Mutations in a minibinder against biotin carboxyl carrier protein

A lysine on an exposed loop, the residue that carries biotin in this protein family, was the landmark of the site. The target was the biotin carboxyl carrier protein of acetyl-CoA carboxylase from Rhodobacterales, and the binder was a helical miniprotein of 72 residues. All structures were computed, so every effect on binding is a prediction and not a measurement.

Target sequence: MAAPAPAAGSATEDPASHPGAVTSPMVGTVYMQAEPGAPAFVSVGTQVSEGDTLLIIEAMKTMNHIPAPRGGTVKRILIEDGAAVEYGAPLMIIE

Starting binder: GEERIRRVLAGWPEADRREFWRAYGEAKRRGTPEALRDLYVVAFALGRKNRISEAQWQVLRRAEQALRRAAQ

The binder faced the target with its third and fourth helices. On helix 3, Arg37, Asp38 and Val41 gathered around the target's Lys61, while Tyr40, Phe44 and Arg48 lay over a surface that included the target's strand residues Met63 and Tyr31. Ile52 in the connecting loop, with Glu54, Trp57 and Gln58 on helix 4, met the target loop from Glu35 to Gly37. This design served as the first running best.

Next to the running best, the A45F mutant was predicted to bind the target worse. The binder's Ala45, on helix 3, had only grazed the target's Tyr31. With phenylalanine there, the binder could not be placed reliably, which suggested that the gap was too small for a ring. Alanine stayed.

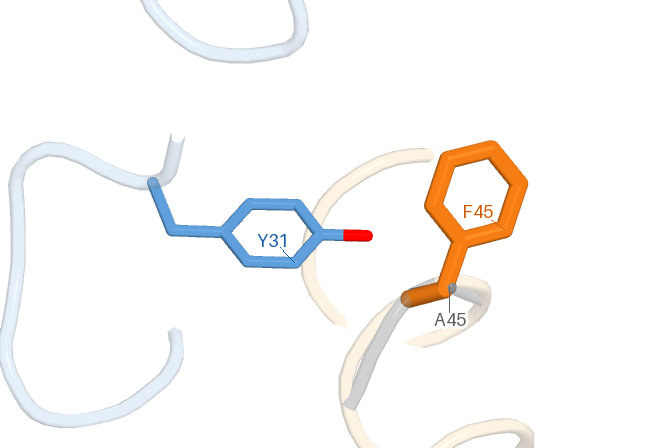
A45F overlaid on the earlier pose beside target Tyr31, with the old side chain in gray, the new one in orange and the target in blue. Only one of the repeated predictions is pictured each time, with dashes for its possible hydrogen bonds; the text goes by what most predictions agree on, which may be fewer bonds.

The model suggested that W57N hindered recognition of the target. Trp57 on binder helix 4 had rested against the target's Glu35 and Pro36 and hydrogen bonded to Glu35. The mutant had no dependable binding geometry. Asparagine can also donate a hydrogen bond, so the likelier loss was the broad indole face, a good partner for a proline ring.

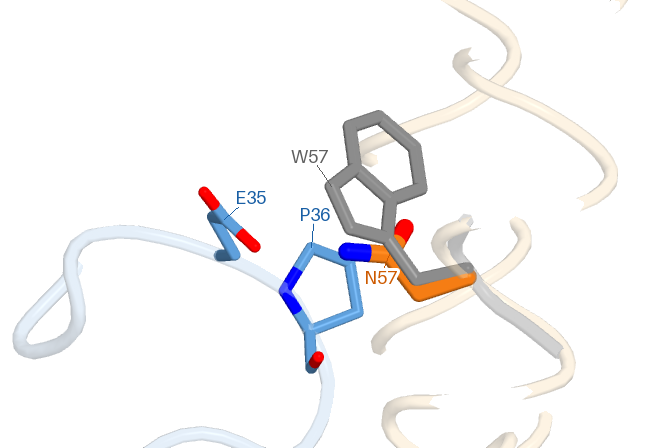
W57N overlaid on the earlier pose, with target Glu35 and Pro36.

Judged against the running best, the F44V mutant's predicted hold on the target was looser. Phe44 on binder helix 3 sat at the center of the interface, touching the target's Tyr31, Ala34, Glu35, Pro36 and Met63. The mutant's position on the target was uncertain. Valine is hydrophobic too, but it was probably too short to reach both the strands and the loop.

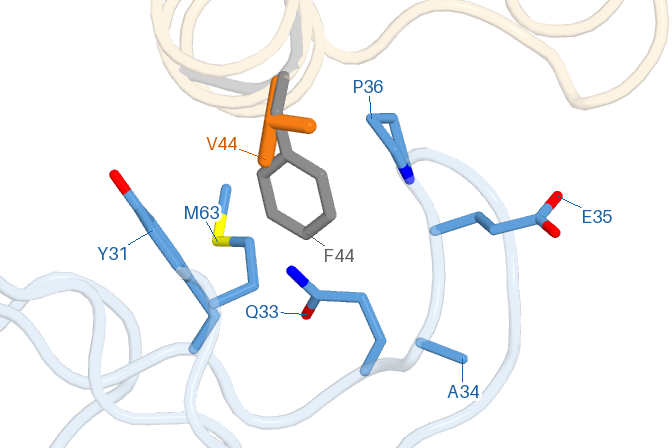
F44V overlaid on the earlier pose, among target Tyr31, Ala34, Glu35, Pro36 and Met63.

The E54Y mutant looked like a wash in the prediction. Glu54 on binder helix 4 had leaned on the target's Gly37, whereas tyrosine lay against the target's Glu35 and hydrogen bonded to it. One contact seemed to have been traded for another of similar worth, and the running best kept its glutamate.

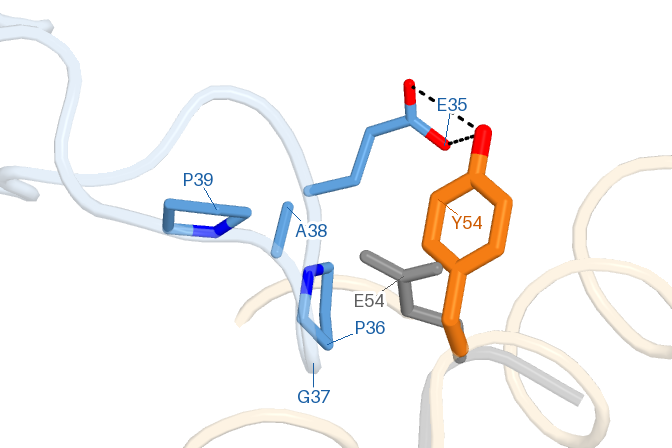
E54Y beside the target stretch from Glu35 to Pro39.

The Y40F mutant was predicted to bind less well than the running best. Tyr40 on binder helix 3 had lain against the target's Met63, and removing its hydroxyl left no trustworthy model of the complex. The contacts did not explain this, since phenylalanine keeps the ring and the hydroxyl had shown no hydrogen bond to the target.

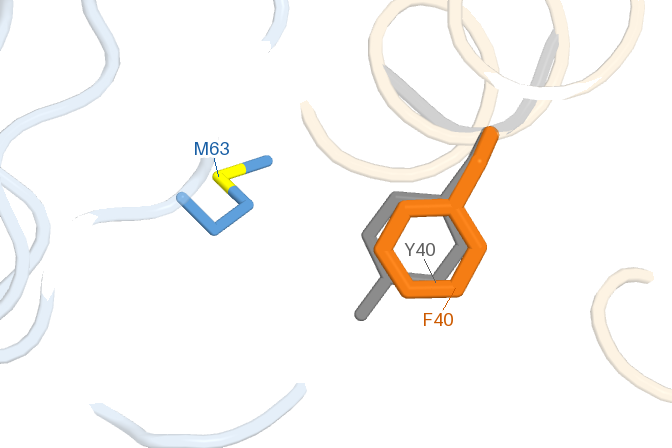
Y40F overlaid on the earlier pose, with target Met63.

According to the model, A45M impaired recognition of the target. The light touch of the binder's Ala45 on the target's Tyr31 gave way to an unsettled complex. Methionine is far more flexible than phenylalanine, yet both fared poorly, which pointed to bulk as the likely problem at this position.

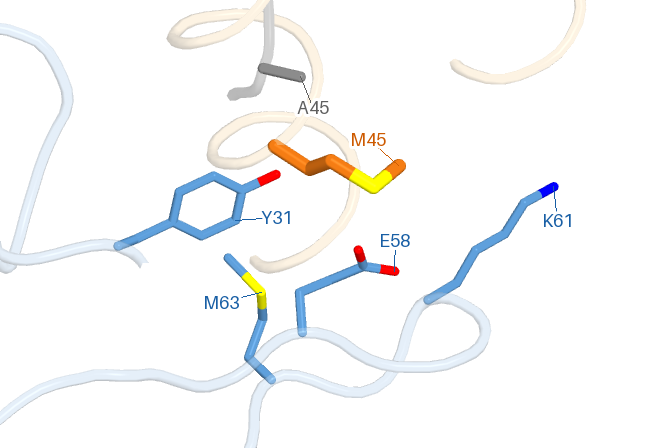
A45M with target Tyr31, Glu58, Lys61 and Met63.

The F44H mutant's computed grip was looser than that of the running best. No reliable arrangement replaced the packing of the binder's Phe44 between the target's Tyr31, Pro36 and Met63. Histidine keeps a flat ring, but a smaller and more polar one, and burying its nitrogens in this largely nonpolar spot may have been costly.

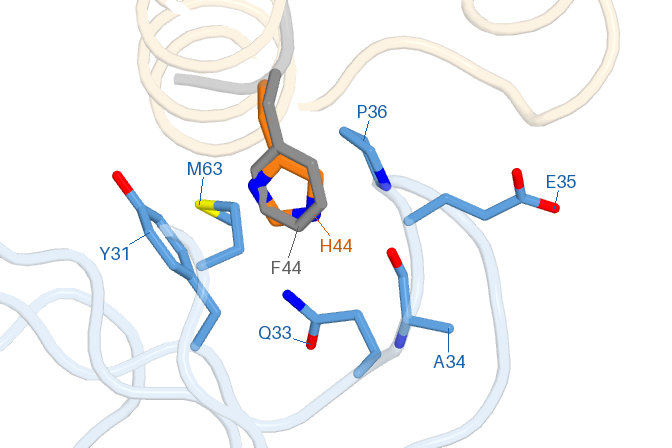
F44H among target Tyr31, Gln33 to Pro36, and Met63.

The R37Q mutant looked like an improvement in the model. Arg37 on binder helix 3 had simply pressed against the target's Lys61, whereas glutamine hydrogen bonded to that lysine's backbone. The gain plausibly came from the new bond, from removing a positive charge next to another, or from both. R37Q was carried forward as the running best.

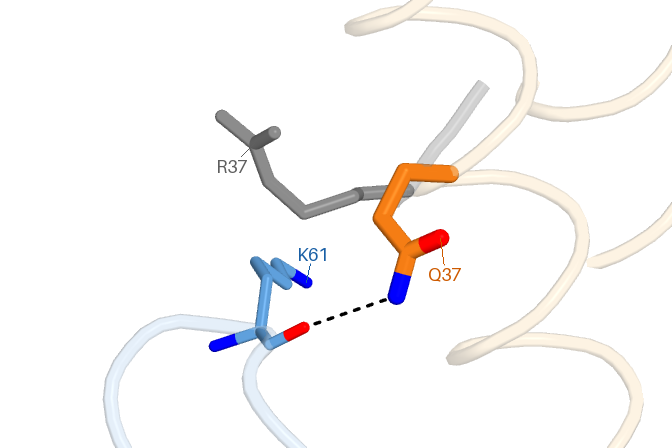
R37Q beside target Lys61.

Next to this new running best, the F44W mutant was predicted to bind far worse. The binder's Phe44 had fitted between the target's strands and its Ala34 to Pro36 loop, but the tryptophan version could not be seated with any certainty. The space apparently had an upper size limit, and aromatic character alone was not enough.

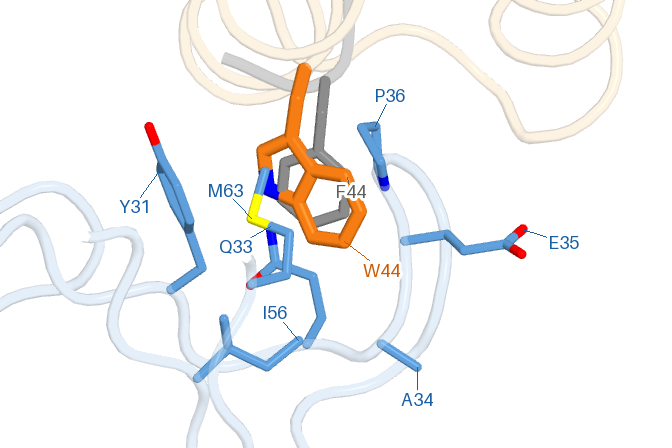
F44W among target Tyr31, Gln33 to Pro36, Ile56 and Met63.

The model suggested that F44V, now made alongside the binder's Gln37, severely hindered recognition. Once again, exchanging the ring that spanned the target's Tyr31, Pro36 and Met63 for a short branched side chain left the complex poorly defined. The new hydrogen bond at the target's Lys61 evidently could not compensate.

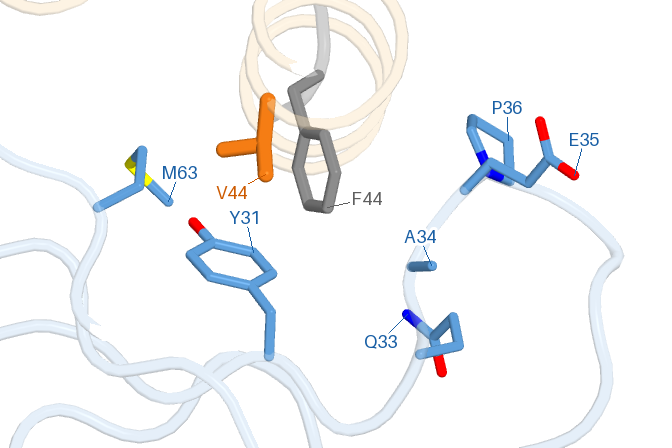
F44V among target Tyr31, Gln33 to Pro36, and Met63.

Judged against the running best, the E54S mutant's predicted hold was firmer. In this background the binder's Glu54 only brushed the target's Pro36 and Gly37, while serine hydrogen bonded to the Gly37 backbone. A short side chain may have sat more comfortably against this loop, and it also removed a negative charge from the neighborhood of the target's Glu35. E54S joined R37Q in the running best.

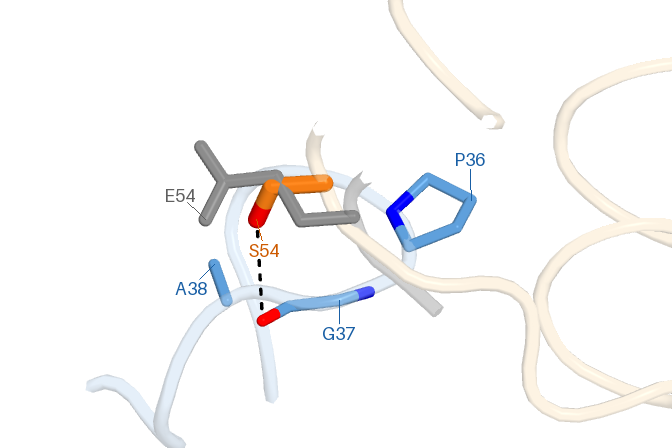
E54S with target Pro36, Gly37 and Ala38.

In the prediction, the S54A mutant came out about even with the running best. Alanine gave up the hydrogen bond to the target's Gly37 and merely skimmed Pro36 and Gly37, so that bond was probably not the main source of serine's advantage. Tyrosine had earlier removed the charge without benefit, which left small size as the reading that best fitted every mutant here. Serine was retained.

{FIG12 }The Y40M mutant, tried just before S54A, was predicted to bind far worse than that same running best. The binder's Tyr40 had covered the target's Met63, but methionine kept no lasting contact with the target. A flexible chain seemed a poor substitute for the ring, although the phenylalanine result implied that the whole tyrosine mattered.

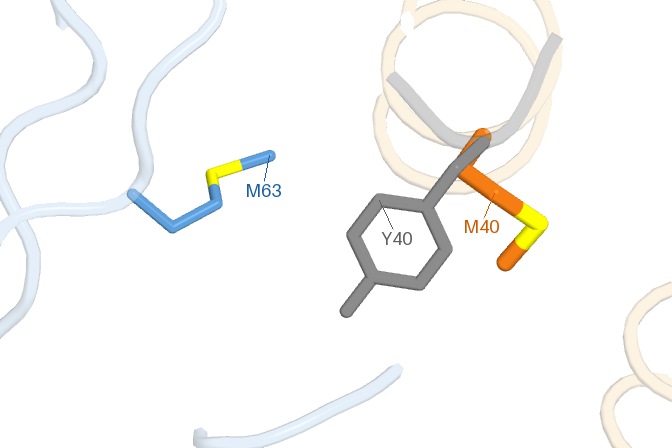
Y40M beside target Met63.

S54A, which followed it with no predicted change, was therefore also made with Tyr40 in place. After both mutants, the running best still carried R37Q and E54S.

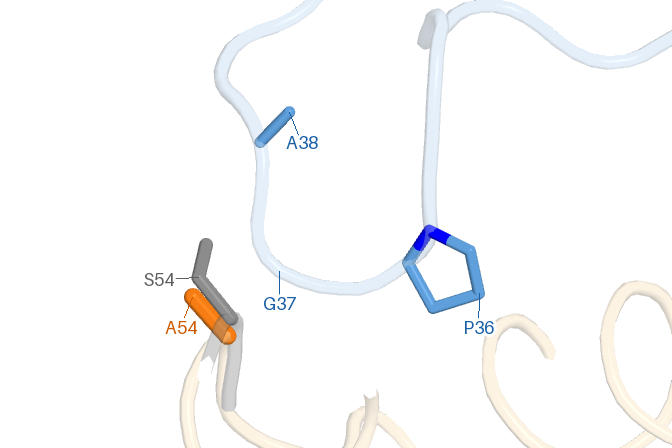
S54A with target Pro36, Gly37 and Ala38.

The model indicated that F44Y hindered recognition of the target. Tyrosine kept the packing against the target's Tyr31, Glu35, Pro36 and Met63, lost Ala34, and hydrogen bonded to both the backbone and side chain of Gln33. Elsewhere, the binder's Gln58 gained a hydrogen bond to the target's Glu35, and the binder's Val41 lost touch with Met63. The added bonds did not pay off, perhaps because accommodating the hydroxyl stripped it of water and disturbed a close fit.

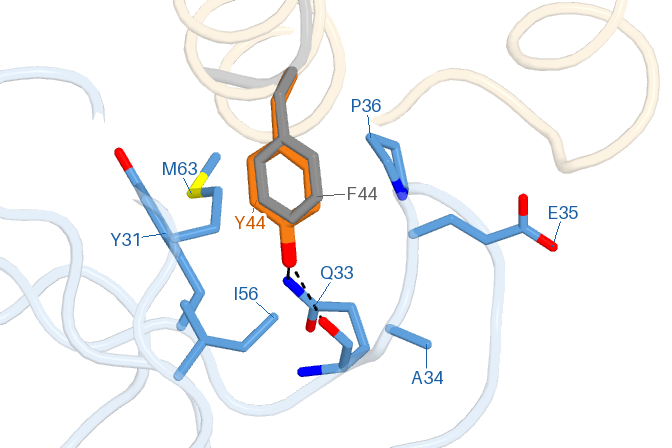
F44Y among target Tyr31, Gln33 to Pro36, Ile56 and Met63.

With D38A and F44L together, the computed hold on the target was much looser than that of the running best. Asp38 on binder helix 3 had formed a salt bridge with the target's Lys61, and Phe44 had supplied the central packing. The double mutant yielded no credible placement. Losing either the charge pair or the flat ring could have done the damage, and the two effects could not be separated.

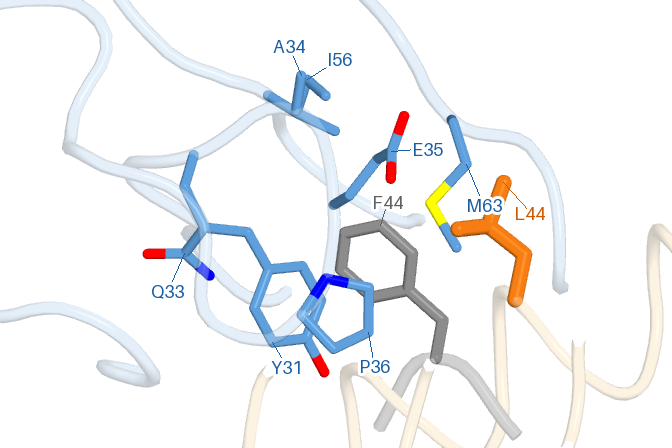
F44L among target Tyr31, Gln33 to Pro36, Ile56 and Met63.

The W57M mutant looked like a large step backward in the model. Methionine still touched the target's Pro36 but lost the tryptophan's packing and hydrogen bond with Glu35. A new salt bridge from the binder's Arg61 to that glutamate did not make up the difference. As with asparagine, the result suggested that this loop needed the wide, rigid indole.

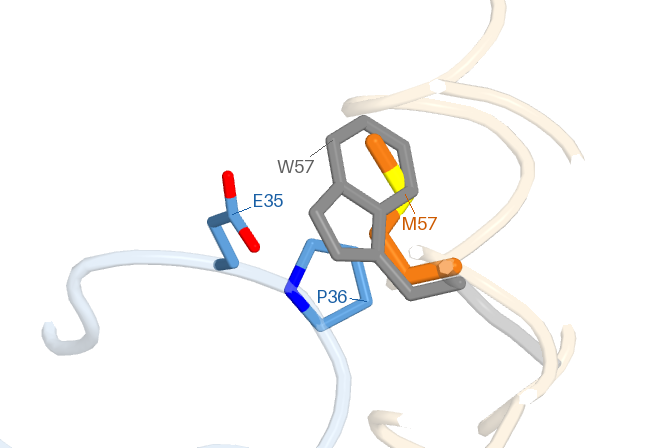
W57M with target Glu35 and Pro36.

Next to the running best, the mutant combining R48V and I52V was predicted to bind far better. Arg48 on binder helix 3 had contacted the target's Tyr31 and Gln33 and formed a salt bridge with Asp81, whereas Val48 nestled against Tyr31 and Pro36. In the binder's loop, Ile52 had rested on the target's Pro36, while Val52 only grazed Pro36 and Gly37. The binder's Val41 also lost its contact with the target's Met63. Compact nonpolar packing may have been worth more than a salt bridge made by a long, flexible side chain, but neither mutation was tested alone, so neither could take the credit. Both were carried forward.

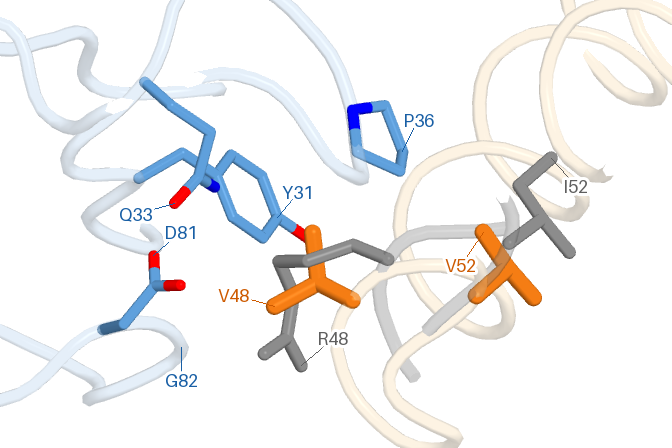
R48V and I52V with target Tyr31, Gln33, Pro36, Asp81 and Gly82.

The model suggested that V41Q together with W57L strongly hindered recognition. Val41 on binder helix 3 had sat against the target's Glu58 and Lys61, and Trp57 against Glu35 and Pro36, by now without its hydrogen bond. The mutant could not be positioned with confidence. Earlier replacements made the loss of tryptophan a likely contributor, while the effect of a longer, polar residue at position 41 remained unresolved. Neither mutation was kept.

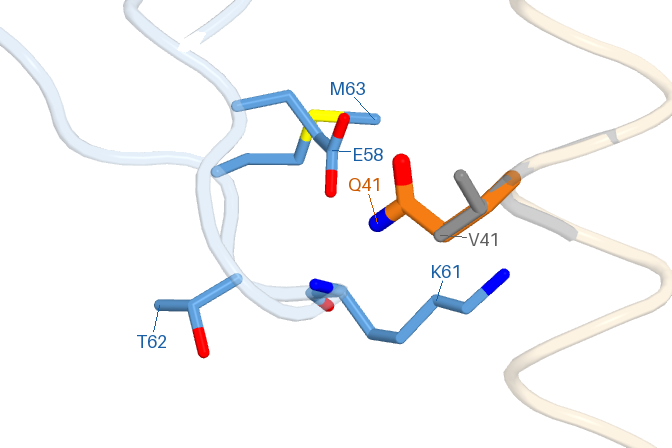
V41Q overlaid on the earlier pose, with target Glu58, Lys61, Thr62 and Met63.

The best design overall carried R37Q, R48V, I52V and E54S. It was predicted to bind far better than the start, and its interface was modelled with confidence.

Final binder: GEERIRRVLAGWPEADRREFWRAYGEAKRRGTPEALQDLYVVAFALGVKNRVSSAQWQVLRRAEQALRRAAQ

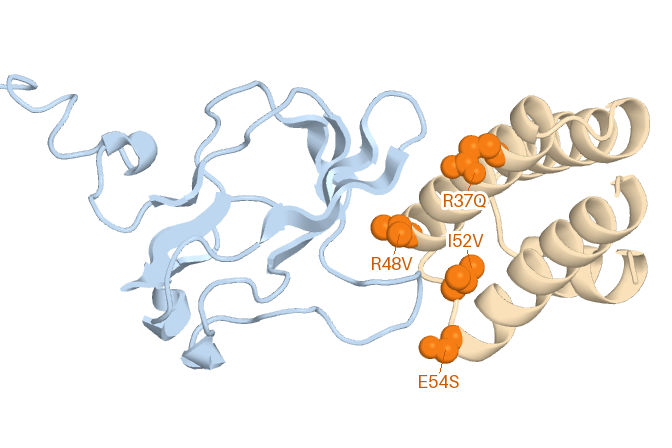
The whole final complex, with the target in pale blue, the binder in pale orange and the side chains that differ from the start as orange spheres.

The predictions favored a binder built on aromatic packing: Phe44 between the target's Tyr31, Met63 and Pro36 loop, Tyr40 on Met63, and Trp57 across Glu35 and Pro36. Every replacement tried at these positions fared worse, even the addition or removal of a hydroxyl. Around the target's Lys61, they favored neutral glutamine over arginine at binder position 37, with the Asp38 salt bridge and Val41 packing retained, although those two residues were never changed alone. They also favored compact side chains around the aromatic core: alanine at 45, serine or alanine at 54, and valines at 48 and 52 as a pair. The things to avoid were bulk at position 45, a smaller, larger or more polar residue at 44, and giving up a close nonpolar fit for the sake of extra hydrogen bonds or salt bridges.